Scientist: The target is the preprotein translocase subunit TatB from Hyphomicrobiales: MNGTGGPADILLDLRGLKCPLPVLHTRKALARAAGGTRIIVRCTDPMSAIDIPHLAHETGARLEEKTQAEGVLTFRLVAPGPVSGER

The starting minibinder is: SLSIEELIEEFIKLLREALKGSPEAMKLVESARESLRNALRMIKDPDIDPEDKREMLKIVMRHLSFLARLSGNPKAIEASKVIAEAFRKLLQ

Here is the predicted structure of the unmutated complex.
Amino acid sequence: MNGTGGPADILLDLRGLKCPLPVLHTRKALARAAGGTRIIVRCTDPMSAIDIPHLAHETGARLEEKTQAEGVLTFRLVAPGPVSGER
Amino acid sequence: SLSIEELIEEFIKLLREALKGSPEAMKLVESARESLRNALRMIKDPDIDPEDKREMLKIVMRHLSFLARLSGNPKAIEASKVIAEAFRKLLQ
């Protein structure tokens, strides 16, 4: 039972960073992560509310959760897995 | 003819006028102003990785389009297209 109780395998703390940096860092993290890896992204740039969901759509990452508290946007992403059938 | 810096400021001015009734939208406008100015600085920086410049351009284009359409102002939509073209030419 050594699975993580907090399934986030990667934490990206991007608070204080301004666009385009939150997207650039998140895209690089998604590209490096094996399919199925959880990435937690924390941002304070309000454009991240638009950019991170769009990035998830473009990359095929699954956006499991988006929350906002005390000026911090938190996204839970799952890195895209291999495409079935390779097509 | 206006510089890219002047085009950006005029675009932001148009957005502020159109969206000043929405505090949420105004936060996005001010963030976009900073991102456009950052984008201009990054494009001119020869030490920035070309792949990062391309990704940054995509983000900027999306912000321009989104905010211009959110404003509903035809002049802002026109300005956003002029700015987008100017950025593309700088990247080449």
């Amino acid at each position: 039972m050594n699975g993580t109780g907090g399934p986030a395998d990667i934490l990206l703390d991007l608070r204080g960073l301004k666009c385009p940096l939150p997207v650039l860092h998140t895209r690089k993290a998604l590209a490096r992560a094996a399919g199925g890896t959880r990435i937690i992204v924390r941002c304070t740039d309000p454009m991240s509310a638009i950019d991170i969901p769009h990035l998830a759509h473009e990359t095929g990452a699954r956006l499991e959760e988006k929350t906002q508290a005390e000026g911090v946007l938190t996204f839970r992403l799952v890195a895209p897995g291999p495409v079935s059938g390779e097509r | 003819s206006l510089s890219i810096e002047e085009l950006i400021e005029e675009f932001i001015k148009l957005l502020r006028e159109a969206l000043k009734g929405s505090p949420e939208a105004m936060k996005l406008v001010e963030s976009a102003r900073e991102s456009l100015r950052n984008a201009l600085r990054m494009i001119k920086d020869p030490d920035i990785d070309p792949e990062d410049k391309r990704e940054m351009l995509k983000i900027v284009m999306r912000h321009l389009s989104f905010l211009a359409r959110l404003s509903g102002n035809p002049k802002a939509i026109e300005a956003s297209k002029v700015i987008a073209e100017a950025f593309r030419k700088l990247l080449q």

All structures and binding effects here are computed predictions, not experimental findings.

Which way does affinity move with arginine in place of the binder's Asp52 and aspartate in place of Glu55?

Colleague: Sharply downward, by prediction. Asp52 and Glu55 form salt bridges with the target's Lys28 and Arg27, whereas the mutant has no reliable bound position. Arginine may repel that lysine, and the shorter aspartate may not reach its partner. The starting design remains the template, our best so far.

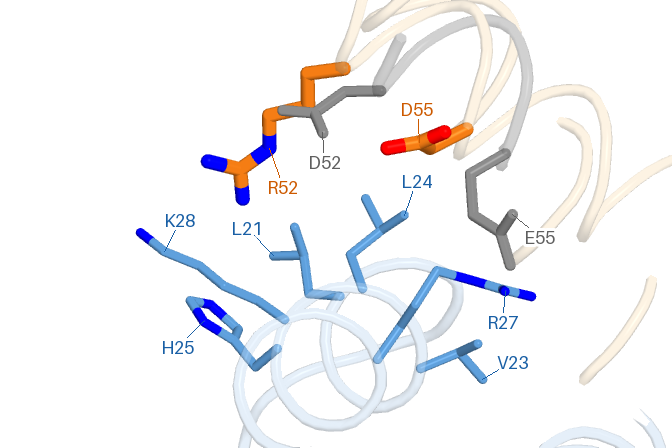
Arg52 and Asp55 (orange) replace the old side chains (gray), with target residues including Arg27 and Lys28 in blue. Only one of the repeated predictions is pictured each time, with dashes for its possible hydrogen bonds; the discussion ignores those that don't recur across predictions.

Scientist: Does serine in place of Ala39, with tyrosine in place of Leu91, outperform the template?

Colleague: It does in the predictions, and becomes the new template. Neither old residue has a steady target contact. Ser39 only grazes the target's Pro20, and Tyr91 makes no lasting contact. The binder's Lys58 gains a salt bridge to the target's Glu58, but the edited residues' own contacts hardly explain the improvement.

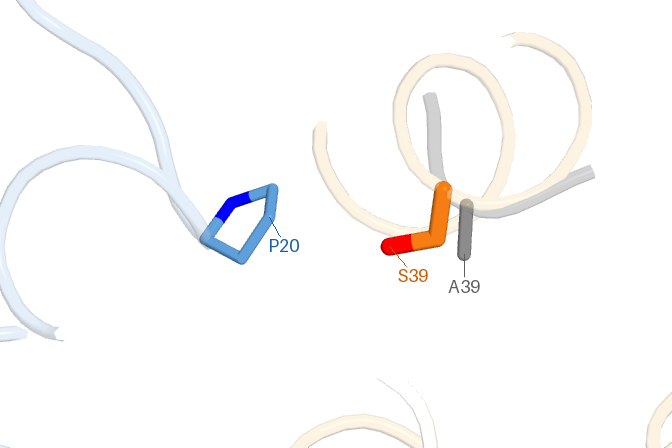
Serine in place of Ala39, with the target's Pro20.

Scientist: How do leucine in place of Ile59 and serine in place of Arg62 alter the interaction?

Colleague: It is predicted to diminish. Leu59 extends beyond the target's Val23 to Cys19, Pro20 and Asp51. But Ser62 gives up arginine's salt bridge to Asp51 and its hydrogen bond and packing with the target's His54, which probably outweighs the added packing.

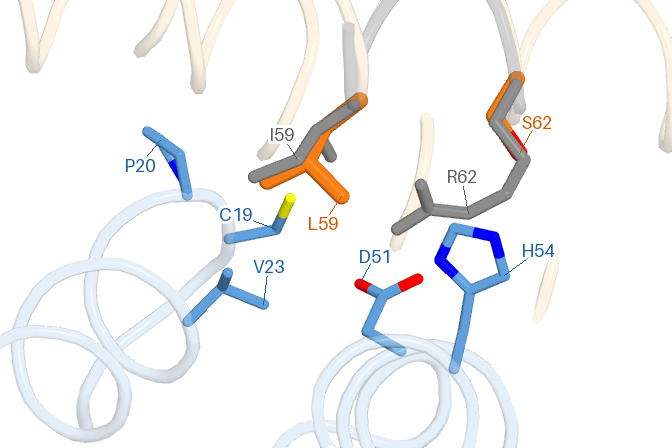
Leu59 and Ser62, with the target's Val23, Asp51 and His54.

Scientist: Is binding strengthened by asparagine in place of Asp52 and tyrosine in place of both Arg62 and Phe66?

Colleague: No, modelled binding weakens. Tyr66 rests against the target's Ile50 as phenylalanine does, and Tyr62 still lies against His54. However, the neutral residues at 52 and 62 forfeit the salt bridges to the target's Lys28 and Asp51, a plausible cost.

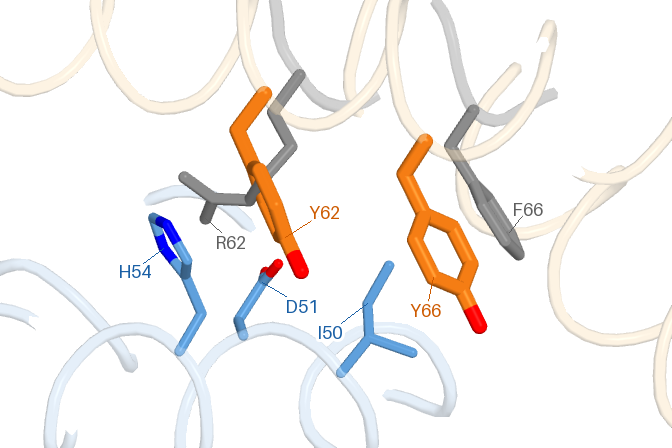
Tyr62 and Tyr66, with the target's Ile50, Asp51 and His54.

Scientist: How would you categorise arginine in place of Asn38, glutamine in place of Met56 and leucine in place of His63?

Colleague: As strongly affinity-reducing in the predictions, with no dependable binding arrangement. In the template, Asn38 brushes the target's Lys18 to Pro20 loop, Met56 sits against Pro20, and His63 nestles against Cys19 and Met47 while hydrogen-bonding to Asp51. Leucine cannot make that bond, though any of these edits could contribute.

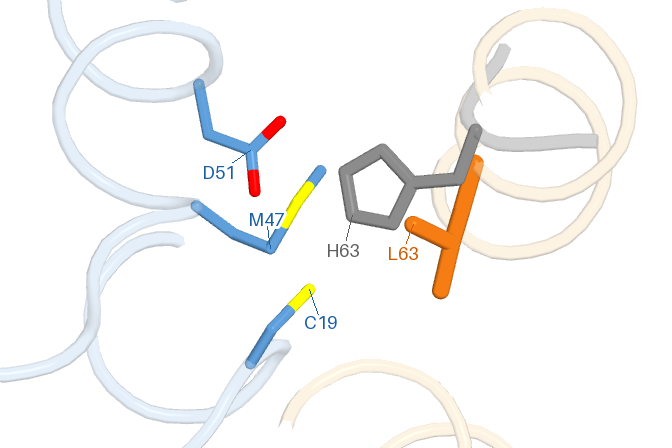
Leucine in place of His63, with the target's Cys19, Met47 and Asp51.

Scientist: Where does affinity go with asparagine in place of Glu34, alanine in place of Ser35 and lysine in place of His63?

Colleague: Predicted affinity falls steeply. Positions 34 and 35 keep touching the target's Lys18 and Cys19, and Lys63 forms a salt bridge with Asp51. Meanwhile the binder's Arg62 switches from Asp51 to the target's Glu58, and the binder's Leu28 leaves Pro46. The new charge pair may simply displace an existing one.

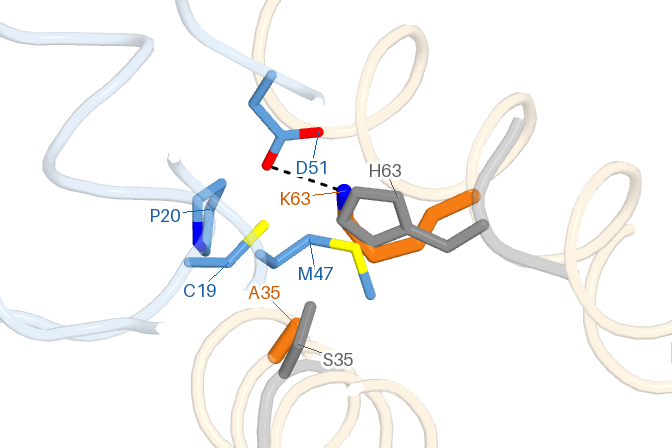
Lys63 and Ala35, with the target's Cys19, Met47 and Asp51.

Scientist: Does the mutant with glutamate in place of Asp52 and phenylalanine in place of Leu67 beat the template?

Colleague: No, it is predicted to be on par, so the template stays. Glu52 preserves the bridge to the target's Lys28, and Phe67 settles onto Met47, which leucine only skims. Losses elsewhere, including the binder's Lys58 salt bridge, may offset that.

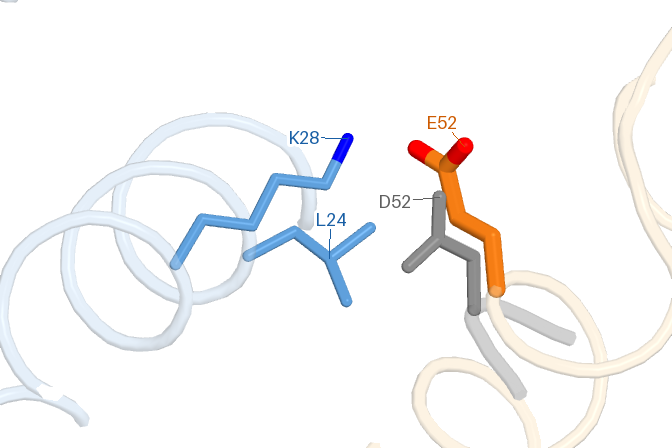
Glutamate in place of Asp52, with the target's Leu24 and Lys28.

Scientist: What happens with phenylalanine in place of Leu28, isoleucine in place of Ser35 and tyrosine in place of Arg62?

Colleague: The predicted interaction is greatly diminished, and the binder finds no convincing placement. In the template, Leu28 fits against the target's Pro46, Met47 and Ile50, and Ser35 against Cys19. Reshaping both contacts while removing Arg62's charge may be too much together.

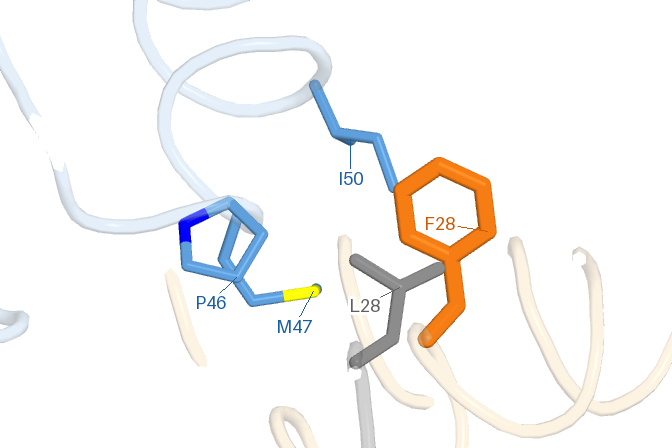
Phenylalanine in place of Leu28, with the target's Pro46, Met47 and Ile50.

Scientist: Does binding tighten with isoleucine in place of Lys27 and alanine in place of both Ser39 and Met56?

Colleague: No, it is expected to weaken. Ile27 keeps lysine's contact with the target's Pro46. Ala56 still meets Pro20, though with a much smaller side chain, and Ala39 loses serine's faint touch there. Thinner coverage of that proline is one possible cause.

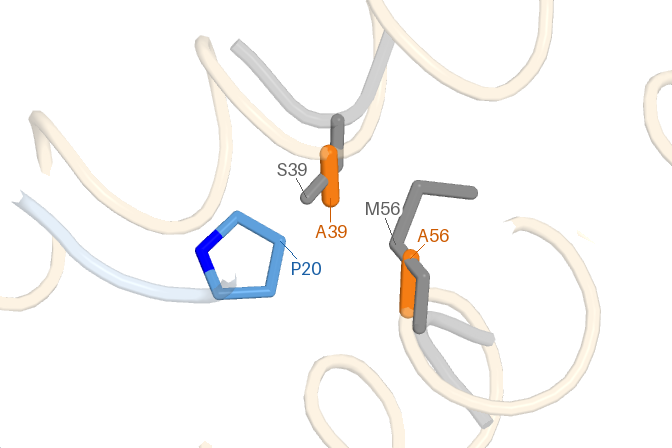
Ala56 and Ala39, with the target's Pro20.

Scientist: How do you class phenylalanine in place of Ser35, leucine in place of Asp52 and tryptophan in place of His63?

Colleague: As affinity-reducing, by prediction. Phe35 adds contact with the target's Met47, and Trp63 keeps the hydrogen bond to Asp51. But Leu52 cannot pair with the target's Lys28, and the binder's Ser31 and Met42 lose hold of Asp45 and Pro20. The large rings may push their neighbours away.

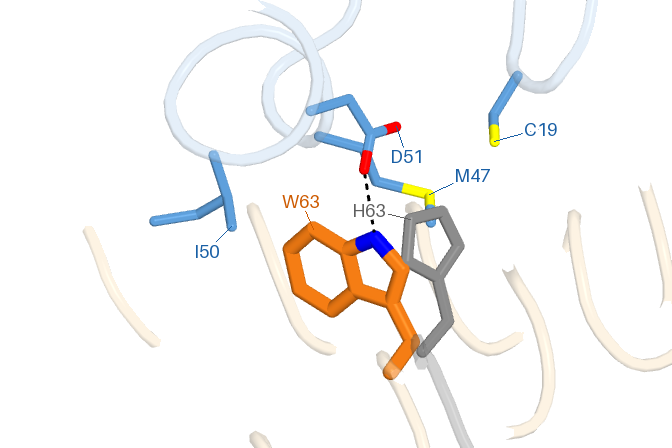
Tryptophan in place of His63, with the target's Met47, Ile50 and Asp51.

Scientist: Which way do methionine in place of Ser35, valine in place of Ile59 and glutamine in place of Arg62 shift affinity?

Colleague: Downward, the predictions say. Met35 reaches the target's Met47, but the smaller Val59 only grazes Val23, and Gln62 scarcely meets His54 and has no bridge to Asp51. The grip of the binder's third helix probably loosens.

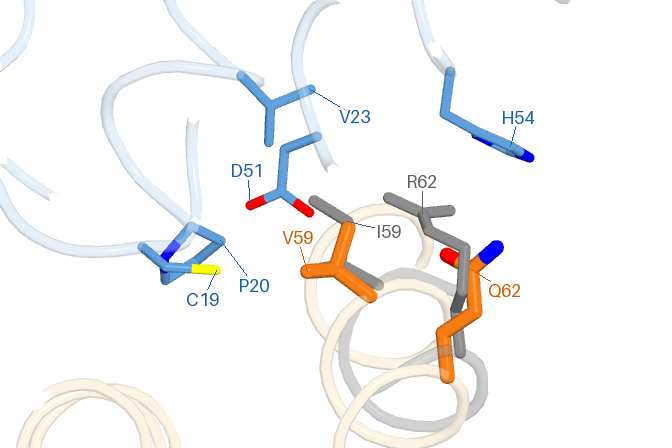
Val59 and Gln62, with the target's Val23, Asp51 and His54.

Scientist: Is the template outperformed with glutamate in place of Leu28 and aspartate in place of Glu34?

Colleague: No, this mutant is predicted to fall far short. Asp34 turns a packing contact with the target's Lys18 into a salt bridge, but Glu28 abandons Pro46, Met47 and Ile50. A carboxylate likely suits that nonpolar patch poorly.

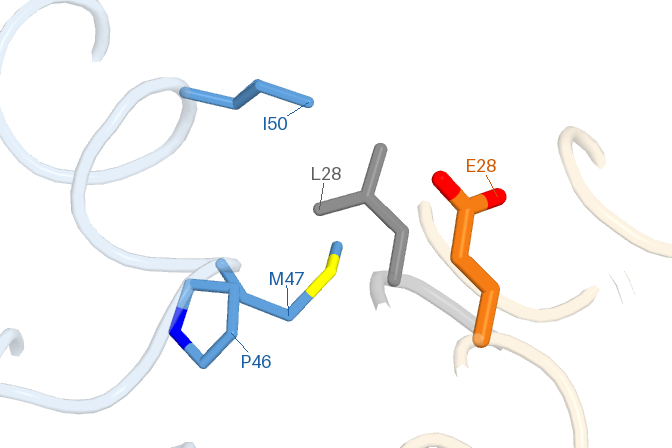
Glutamate in place of Leu28, with the target's Pro46, Met47 and Ile50.

Scientist: How is the interaction affected by glutamine in place of Leu28 and alanine in place of Glu55?

Colleague: It is greatly diminished in the predictions. Gln28 retains only the target's Met47, and Ala55 loses the salt bridge to Arg27, hardly reaching it. Both sites lose contact, so the cost cannot be assigned to either alone.

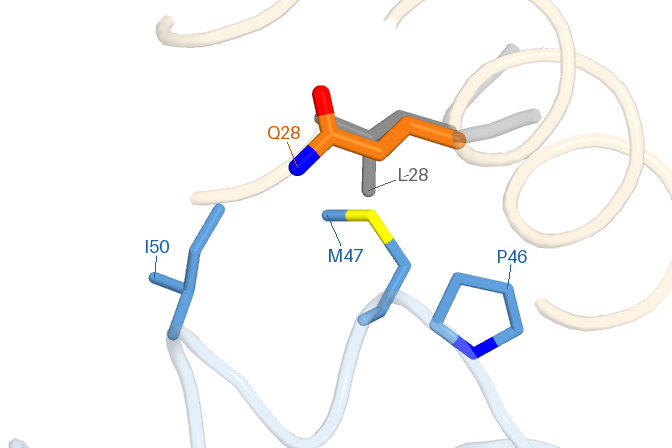
Glutamine in place of Leu28, with the target's Pro46, Met47 and Ile50.

Scientist: Do arginine in place of Leu28, aspartate in place of Ser35 and phenylalanine in place of Glu55 strengthen binding?

Colleague: No, predicted binding stays about the same, and the template stands. Arg28 keeps just a light touch on the target's Ile50. However, Asp35 bonds to Lys18 and the Cys19 backbone, while Phe55 trades the salt bridge for packing across the target's Val23, Leu24, Arg27 and Leu55. Those gains may compensate for the missing leucine.

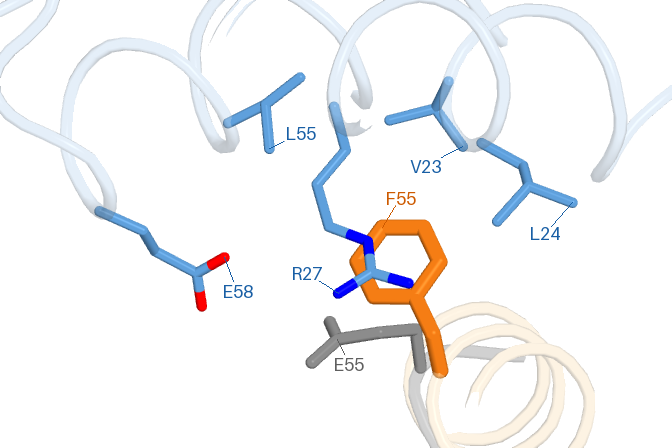
Phenylalanine in place of Glu55, with the target's Val23, Leu24, Arg27 and Leu55.

Scientist: Which category fits histidine in place of Ser31, valine in place of Ile59 and tyrosine in place of His63?

Colleague: Strongly affinity-reducing, as modelled. Packing largely survives, with Val59 against the target's Pro20 and Val23. But His31 loses serine's hydrogen bond to Asp45, and Tyr63 loses histidine's to Asp51. Leaving those target carboxylates without these donors is the likeliest explanation.

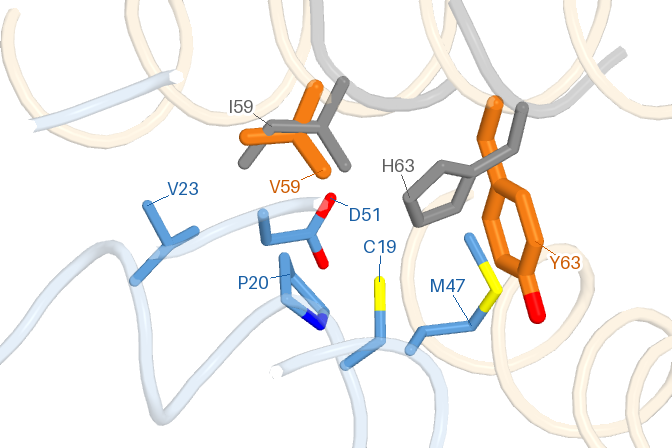
Tyr63 and Val59, with the target's Val23, Met47 and Asp51.

Scientist: Where does affinity move with glycine in place of Ser35, tyrosine in place of Glu51 and asparagine in place of Glu55?

Colleague: Upward, by prediction, and this becomes the template. Tyr51 lies against the target's Arg27, where glutamate has no steady contact. Asn55 exchanges the salt bridge to that arginine for a hydrogen bond and removes a negative charge near the target's Glu58. Gly35 only brushes Cys19 and Pro20. Better partners around Arg27 may explain the gain, though no edit is isolated.

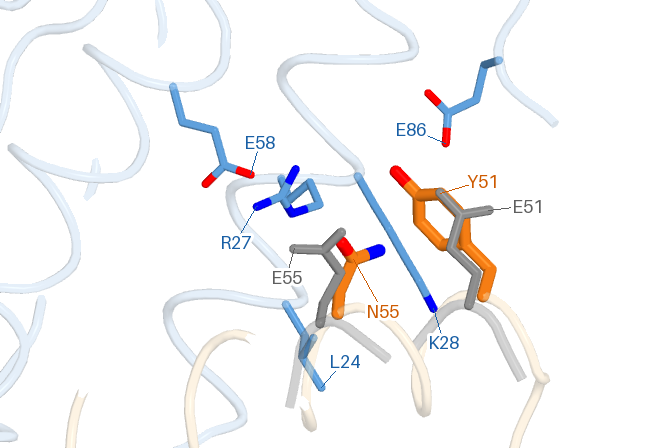
Asn55 and Tyr51, with the target's Arg27 and Glu58.

Scientist: Does threonine in place of Ile48, with alanine in place of Arg62, outperform the template?

Colleague: No, it is predicted to underperform. Loop position 48 has no steady target contact either way, while Ala62 surrenders the bonds to the target's Asp51 and His54, the more probable cause.

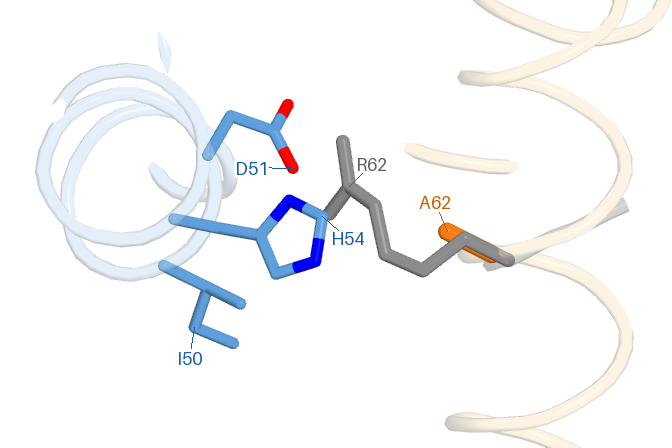
Alanine in place of Arg62, with the target's Ile50, Asp51 and His54.

Scientist: Which design is best overall?

Colleague: The one carrying Gly35, Ser39, Tyr51, Asn55 and Tyr91, predicted to bind far better than the start, with a confidently modelled interface: SLSIEELIEEFIKLLREALKGSPEAMKLVESAREGLRNSLRMIKDPDIDPYDKRNMLKIVMRHLSFLARLSGNPKAIEASKVIAEAFRKLYQ

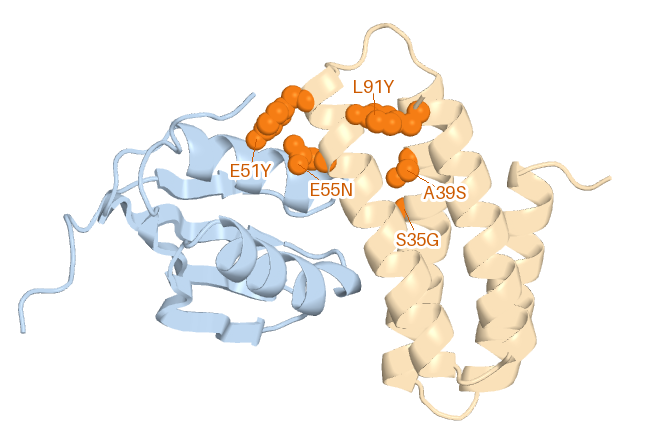
The final complex, with the target pale blue, the binder pale orange and the changed side chains as orange spheres.

Scientist: What does this target want from a binder?

Colleague: The predictions favor nonpolar packing flanked by well-placed polar bonds, although the edits come in groups, so individual roles are inferred. On the binder's second helix, Leu28 covers the target's Pro46 and Met47, while Ser31 and Asn38 hydrogen-bond to Asp45 and the Cys19 backbone. Met42, with Met56 and Ile59 from the third helix, supplies hydrophobic cover for the target's Pro20, Val23 and Leu24.

The third helix also carries the main charge pairs. The target's Asp51 is best served by the binder's Arg62 and His63, and every mutant replacing either fares worse. The target's Lys28 favors an acidic residue at binder position 52, and its Glu58 pairs with the binder's Lys58. Its Arg27 suits an aromatic ring at 51 and a neutral hydrogen-bonding side chain at 55.

The predictions argue against polar residues at binder position 28 without compensation elsewhere, against mutants with bulky hydrophobic side chains at 35, and against trading the bonds to the target's Asp45, Asp51 and His54 for extra packing.